# Designing a minibinder for transcription factor E

The target is transcription factor E from unclassified Candidatus Bathyarchaeota.

Target sequence: MDDDVLRKVAKAIGGADAVKIVMALKKFKEATDDQILSYIAEGAETEIKLNDVRKILFKLYNHSIVQCNGVRDETTGWFIFRWSLQLDQVEGYIKTQKKRILKILKTRLEHEEEHDFYYCYTPDCKSLIFEEAMEYAFKCPVCGSSLKHFDNQNIIASLTNKIRQLEAELSE

Starting binder: SSYADAVREVQDVVERNPEGSIDAVREILRILNRYRSLLSEKDALLADPVQVIIDDEEDDDPEFFREMMEALLRALNQ

Predicted starting complex, target first:
């Protein structure tokens, strides 16, 4: 697993502190919340607390990036939870997120390609598709100004380029 | 008392608390403790770390608490 990939996933889930937590888990393979805190606090200027580490570990767990193994110590009654990375799940998480984004972009591109857009060019007003503009006799329902054709070709080009990028990344 | 009863009680708490709250998470944990003998080891491994967080939490974080509530319910439905 490339460390840059792991850092990006962790940052998306829990920010800079999550990056520190996953790098600690990569180094130690398996660690308690206390061990993680001790490691990241040793070199840090932040005042991260133990419960902040636990909350981030929960977020990572909920996204299947880490797993938890814990037992109650029968002598003390104390819970000991050990956390570890699920590196194969990190690659799956990235692939799933890219597929979700791709679906959203394709849906929006289809909408941009299927419609002609009209706009009054008044700040704070929104564009309308042809069918909506025609219902208002090509007058903006908010400001009353004439609705003029809006050329969305730059939007279509941008969406097309991003979709091609993501499709190429998913084929790698 | 059955596993389905535990799931229904937890689901009712989630439905009554759409914004999330620490008290709602505490109520879910009380339900899970009442049905503890019916829970799988997997369910306990999720619930017990949540209990540790909630016992030590002083701040209001409704979005995070909602995430916890939904995760607990999702784990029960698996």
């Amino acid at each position: 697993m490339d460390d840059d990939v792991l850092r990006k996933v962790a940052k998306a889930i829990g920010g800079a502190d999550a990056v520190k937590i996953v790098m600690a888990l990569k180094k130690f393979k398996e660690a308690t919340d206390d061990q993680i805190l001790s490691y990241i606090a040793e070199g840090a200027e932040t005042e991260i607390k133990l419960n902040d580490v636990r909350k981030i570990l929960f977020k990572l767990y909920n996204h299947s990036i880490v797993q938890c193994n814990g037992v109650r110590d029968e002598t003390t009654g104390w819970f000991i939870f050990r956390w570890s990375l699920q590196l194969d799940q990190v690659e799956g998480y990235i692939k799933t997120q890219k597929k979700r984004i791709l679906k959203i972009l394709k849906t929006r591109l289809e909408h941009e390609e299927e419609h002609d857009f009209y706009y009054c060019y008044t700040p704070d007003c929104k564009s309308l598709i042809f069918e909506e503009a025609m219902e208002y006799a090509f007058k903006c329902p908010v400001c009353g100004s004439s609705l003029k054709h809006f050329d969305n070709q730059n939007i279509i080009a941008s969406l097309t380029n991003k979709i091609r990028q993501l499709e190429a990344e998913l084929s790698e | 008392s059955s596993y389905a009863d535990a799931v229904r009680e937890v689901q009712d708490v989630v439905e009554r608390n759409p914004e999330g709250s620490i008290d709602a998470v505490r109520e879910i944990l009380r339900i899970l403790n009442r049905y503890r003998s019916l829970l799988s080891e997997k369910d306990a491994l999720l619930a017990d770390p949540v209990q540790v967080i909630i016992d030590d939490e002083e701040d209001d974080d409704p979005e995070f608490f909602r995430e916890m509530m939904e995760a607990l319910l999702r784990a029960l439905n698996q």

Every structure and binding outcome here is computed rather than measured.

## Step 1: R36N/E57K

Could R36N/E57K cost the binder some of its predicted grip?

Result: Yes, the modelled grip loosens sharply, and no reliable pose emerges. In the template, the best design so far, loop residue E57 hydrogen-bonds to target N51 and forms a salt bridge with target K55. Lysine reverses that charge and probably repels K55, though the helix 2 swap R36N may also contribute.

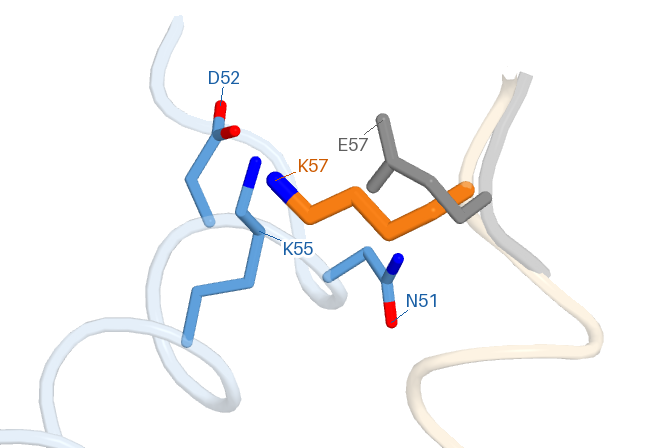
E57K overlaid on the earlier pose near target N51, D52 and K55, with the old side chain gray, the new orange and target residues blue. The close-ups each come from a single predicted structure, whose polar contacts are dashed; some don't hold up in repeat predictions, and the text doesn't count them.

## Step 2: R36Y/F64Y

Does the R36Y/F64Y variant bind more tightly than the template in the model?

Result: No, predicted binding is far weaker. On helix 4, F64 rests against target K55, F58 and K59, whereas tyrosine keeps only K55. Its hydroxyl may suit this greasy spot poorly. Position 36 also loses its faint contact with target F79.

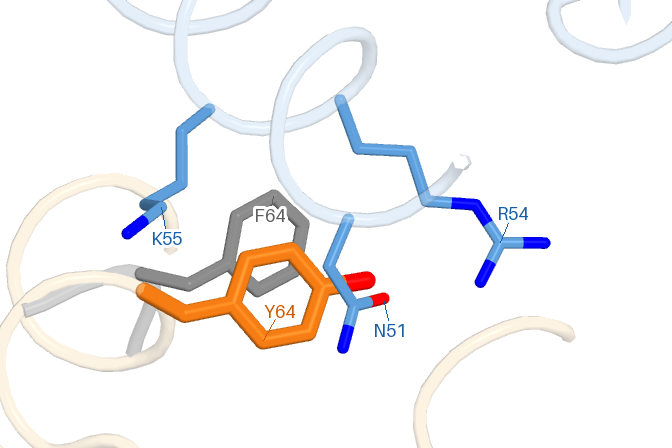
F64Y near target N51, R54 and K55, with the old binder overlaid on the new pose.

## Step 3: I53E/E67D

Is the I53E/E67D variant predicted to bind more strongly?

Result: No, it appears far weaker, with no dependable pose. I53 on helix 3 lies against target R54 and K55, and its backbone hydrogen-bonds to target N51. Their long hydrocarbon stems may favor a nonpolar neighbor over glutamate, despite the opposite charges. The other swap shortens E67, which only skims the target.

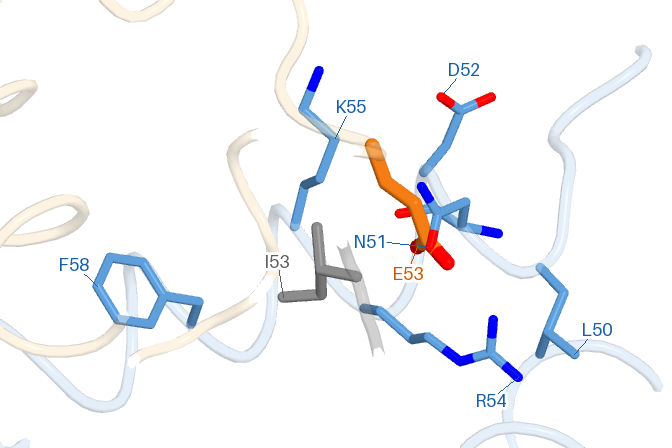
I53E overlaid on the earlier pose near target N51, R54, K55 and F58.

## Step 4: R36W/L46I

Does R36W/L46I compromise predicted recognition of the target?

Result: Yes, severely. Isoleucine on helix 3 keeps leucine's contacts with target F58 and Y61, and W36 makes no lasting contact. Binder D61 loses its salt bridge to target K55, but the local contacts do not explain so large a drop.

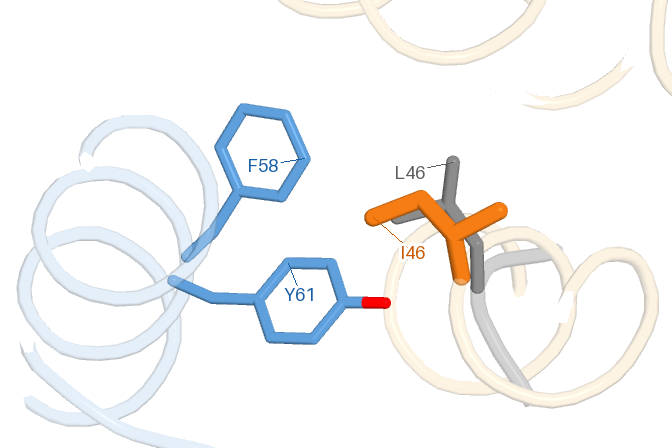
L46I beside target F58 and Y61.

## Step 5: D56W/R74Q

Could D56W/R74Q loosen the modelled grip?

Result: Yes, greatly, and the binder finds no trustworthy pose. In the template, D56 touches target N51 and pairs with target R54, while R74 hydrogen-bonds to target N62. Tryptophan may be too bulky for this polar end of helix 3, but neither swap is isolated.

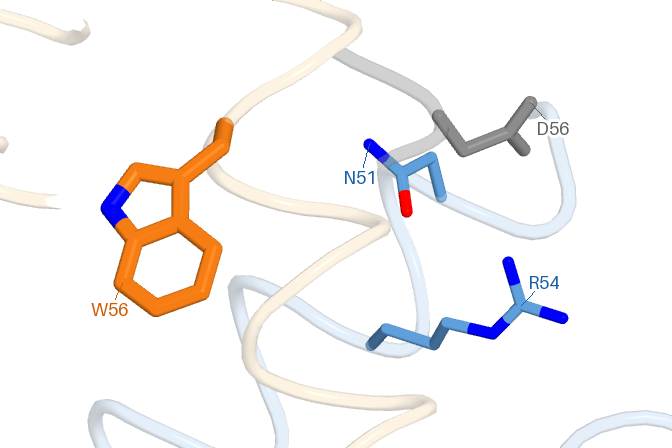
D56W overlaid on the earlier pose near target N51 and R54.

## Step 6: R36V/R74Q

Is R36V/R74Q computed to bind more tightly than the template?

Result: No, predicted binding is weaker. The shorter glutamine on helix 4 loses the hydrogen bond to target N62, and V36 makes no stable contact. Every R36 swap so far accompanies a decline, so the lost bond may not be the cause.

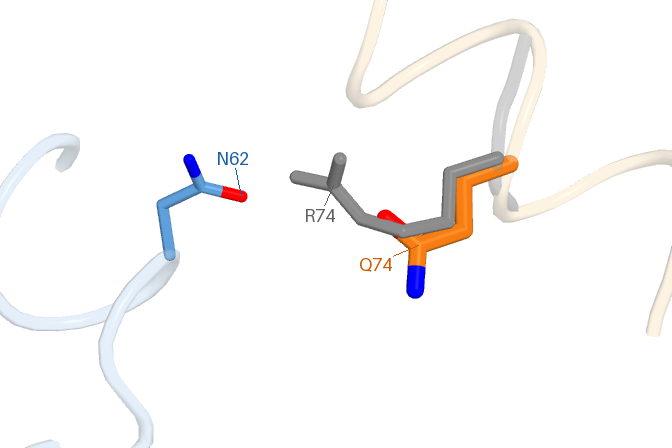
R74Q near target N62.

## Step 7: L46W/E67N

Is L46W/E67N predicted to bind more strongly?

Result: No, it appears much weaker and has no reliable pose. L46 nestles against target F58 and Y61, where tryptophan's double ring may not fit. E67N also removes a charge at the interface's edge.

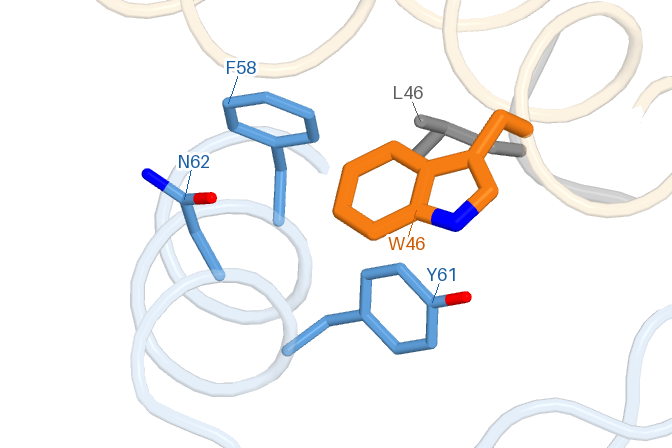
L46W overlaid on the earlier pose near target F58, Y61 and N62.

## Step 8: V52N/D56N

Does V52N/D56N compromise modelled recognition?

Result: No, predicted recognition improves, and this variant becomes the template. Both helix 3 positions leave target R54 for target W78 as the pose shifts, and N52 hydrogen-bonds to the backbone of target F79. Binder L46 trades target F58 for F81, while binder P49 gains target F79 and I80. Small neutral amides may suit this strand edge well enough to offset D56's lost salt bridge.

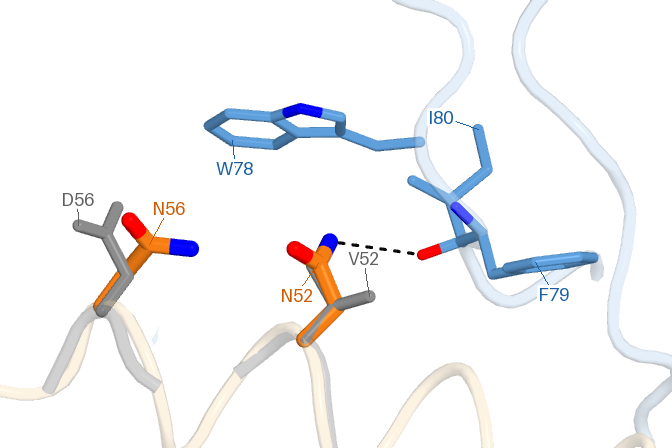
V52N/D56N near target W78, F79 and I80, with the old binder overlaid on the new pose.

## Step 9: I53L/A75I

Could I53L/A75I cost the binder some predicted grip?

Result: Yes, a great deal, leaving no dependable pose. I53 now sits against target R54 and F81. Leucine is similarly greasy but branches differently, so shape may matter here. Alternatively, enlarging A75, which just brushes target Y61, may cause crowding.

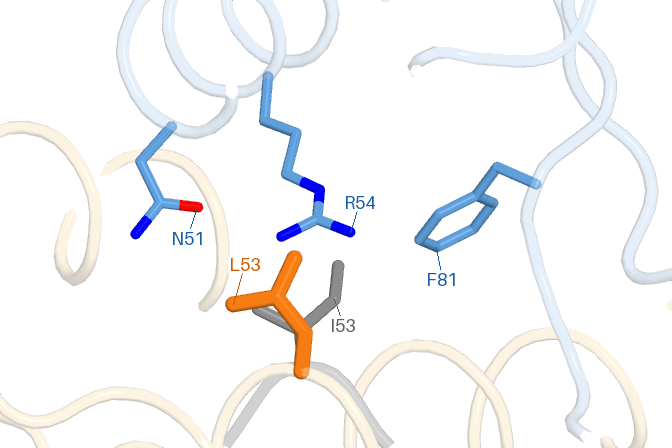
I53L overlaid on the earlier pose near target N51, R54 and F81.

## Step 10: D43Q/P49I

Does D43Q/P49I bind more tightly than the template in the model?

Result: Yes, predicted binding is tighter, and both swaps carry forward. P49 touches target G70, F79, I80 and F81. In the newly shifted pose, I49 meets target Y61, C68, F81 and W83, binder L45 gains target C68 and F81, and binder L46 regains target F58. Isoleucine plausibly fills this aromatic patch better. Position 43 makes no lasting contact either way, though an indirect effect remains possible.

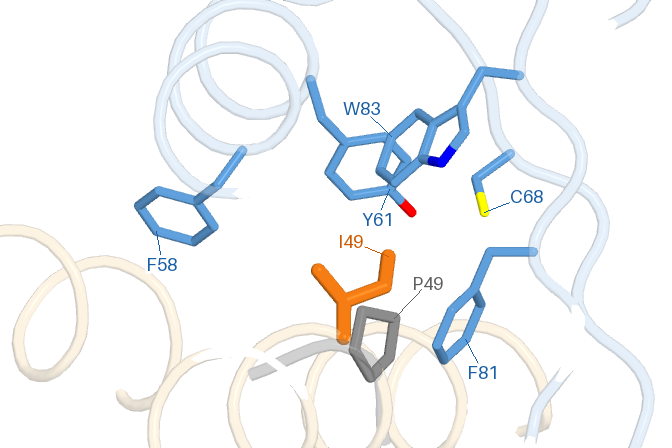
P49I near target Y61, C68, F81 and W83, with the old binder overlaid on the new pose.

## Step 11: N52K/F64L

Is N52K/F64L predicted to bind more strongly?

Result: No, it appears comparable, so the template stays. Lysine keeps N52's current contacts with target R54 and F81, although it brings a like charge near R54. L64 loses target K59 but retains K55 and F58, which may be hydrophobic contact enough.

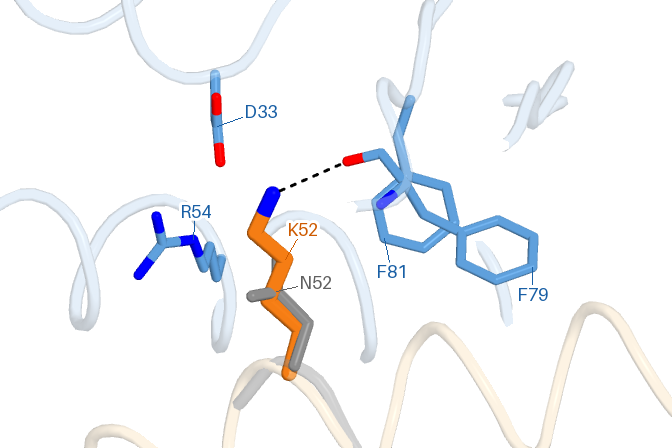
N52K near target D33, R54, F79 and F81.

## Step 12: I49G/F64A

Does I49G/F64A compromise predicted recognition?

Result: Yes, badly. Glycine gives up I49's hold on the aromatic patch and only grazes target F81, while A64 loses target F58 and K59. A new salt bridge from binder E63 to target K59 apparently cannot compensate for shrinking two hydrophobic side chains.

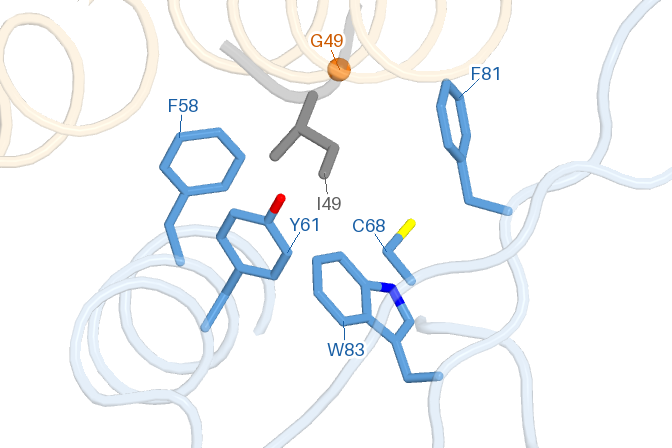
I49G near target Y61, C68, F81 and W83.

## Step 13: K42Q/I49Q

Could K42Q/I49Q loosen the computed grip?

Result: Yes, the predicted grip loosens. On helix 3, Q42 turns a faint contact with target Y61 into a hydrogen bond. Q49, however, keeps only target F81 and W83, losing Y61 and C68. A polar amide probably suits this patch less well than isoleucine.

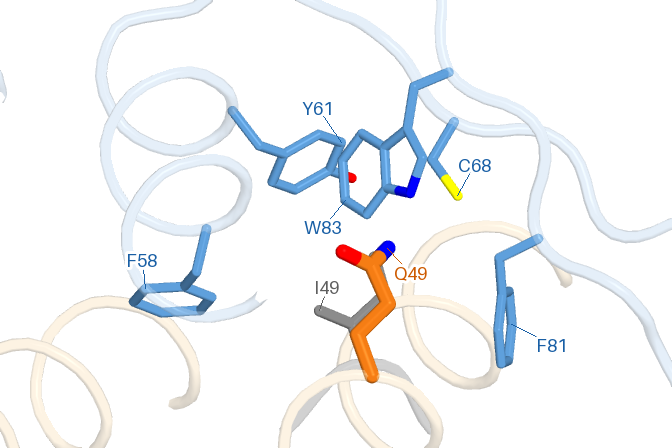
I49Q near target Y61, C68, F81 and W83.

## Step 14: E41P/F64L

Is E41P/F64L modelled to bind more tightly than the template?

Result: No, predicted binding is essentially unchanged. Position 41 has no lasting target contact before or after. L64 again holds target K55 and F58 without K59, and binder I49 gains target F58. This suggests position 64 can do without an aromatic ring.

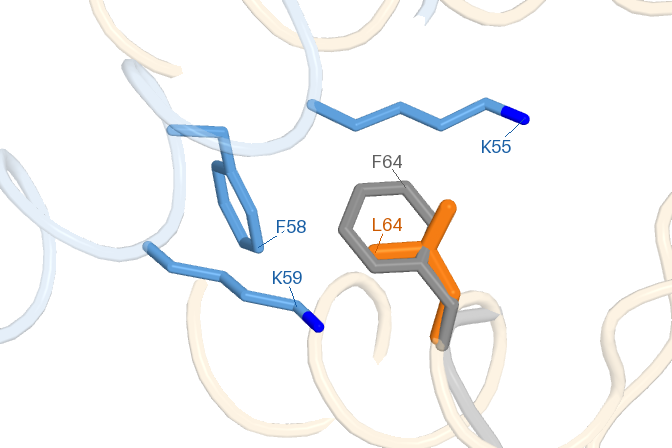
F64L beside target K55, F58 and K59.

## Step 15: L46M/D48F

Is L46M/D48F predicted to bind more strongly?

Result: No, it appears comparable. Flexible methionine keeps target Y61 but loses F58. On the same helix, F48 touches target F79 and F81, just as aspartate does. The added ring brings no evident benefit, unless L46M cancels it.

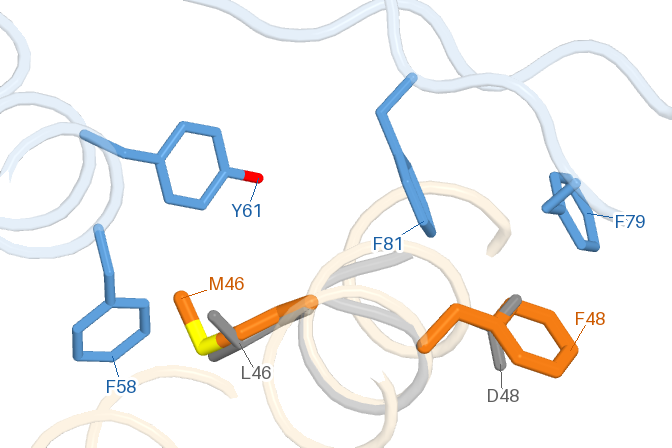
L46M/D48F near target F58, Y61, F79 and F81.

## Step 16: L45A/E67K

Does L45A/E67K compromise modelled recognition?

Result: Yes, predicted recognition suffers. L45 on helix 3 presses against target C68 and F81, whereas alanine scarcely reaches F81. Lost hydrophobic contact is a likely cause, though E67K also reverses a charge near target K59.

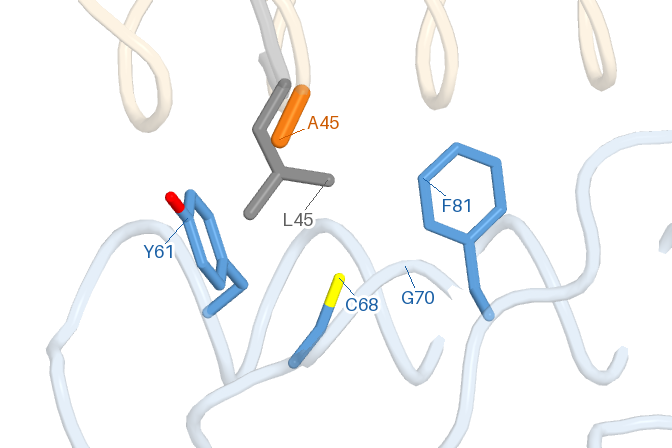
L45A near target Y61, C68, G70 and F81.

## Step 17: D48F/N56H

Could D48F/N56H cost the binder some predicted grip?

Result: No, the modelled grip stays about the same. F48 keeps target F81 but loses F79. H56 preserves asparagine's contact and backbone hydrogen bond with target N51, and adds a hydrogen bond to target R54. Either polar side chain seems to suit this spot.

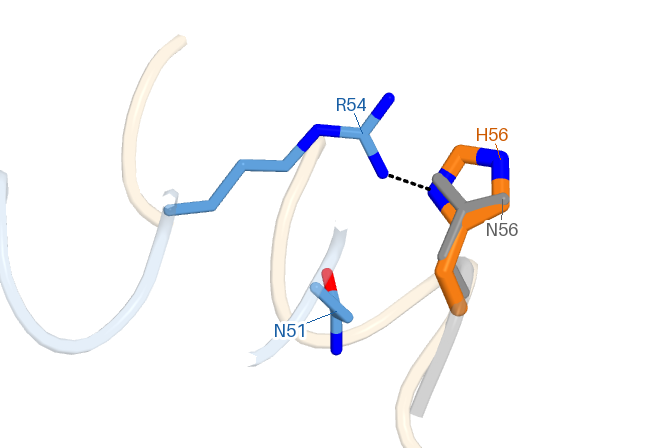
N56H beside target N51 and R54.

## Step 18: V50L/R74S

Does V50L/R74S bind more tightly than the template in the model?

Result: No, predicted binding is essentially unchanged. On helix 3, L50 touches target F58 as valine does, although binder I53 loses that contact. Serine drops R74's hydrogen bond to target N62, suggesting this bond is dispensable.

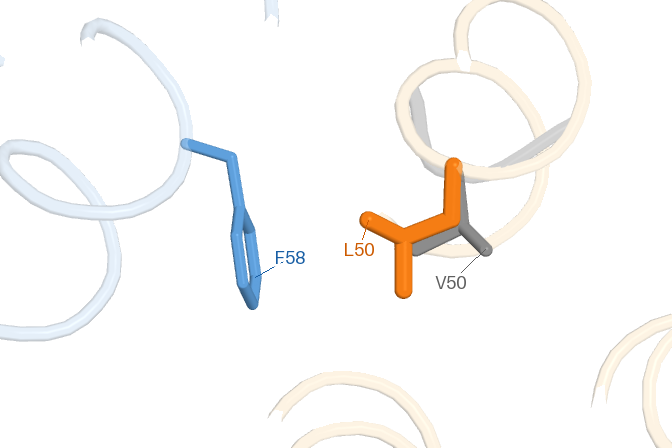
V50L beside target F58.

## What does this target want from a binder?

The best design comes from step 10 and carries D43Q/P49I/V52N/D56N. It is predicted to bind far better than the start, with a confidently modelled interface.

Final binder: SSYADAVREVQDVVERNPEGSIDAVREILRILNRYRSLLSEKQALLADIVQNIIDNEEDDDPEFFREMMEALLRALNQ

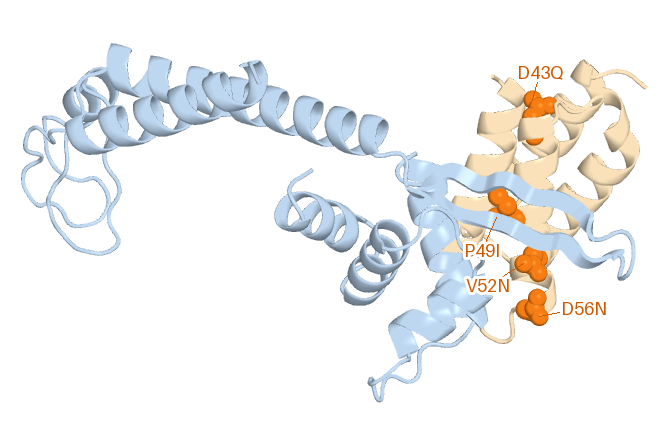
The final complex, with the target pale blue, the binder pale orange and the changed side chains as orange spheres.

The predictions favor medium-sized hydrophobic side chains on helix 3. Binder L45, L46, I49 and V50 together cover target F58, Y61, C68, F81 and W83, while I53 lies against target R54, K55 and F58. From helix 4, binder M68, A71 and phenylalanine or leucine at 64 also meet target F58.

At the polar edge, they favor asparagine at binder 52 and 56, with lysine and histidine respectively tolerated, and acidic E57 and D61 facing target K55. Binder positions 48 and 74 seem more forgiving.

Since all swaps come in pairs, individual blame is uncertain. Still, the predictions argue against shrinking binder 45 or 49, making 49 polar, placing alanine or tyrosine at 64, isoleucine at 46 or tryptophan at 46 or 56, reversing E57's charge, and replacing I53 or R36.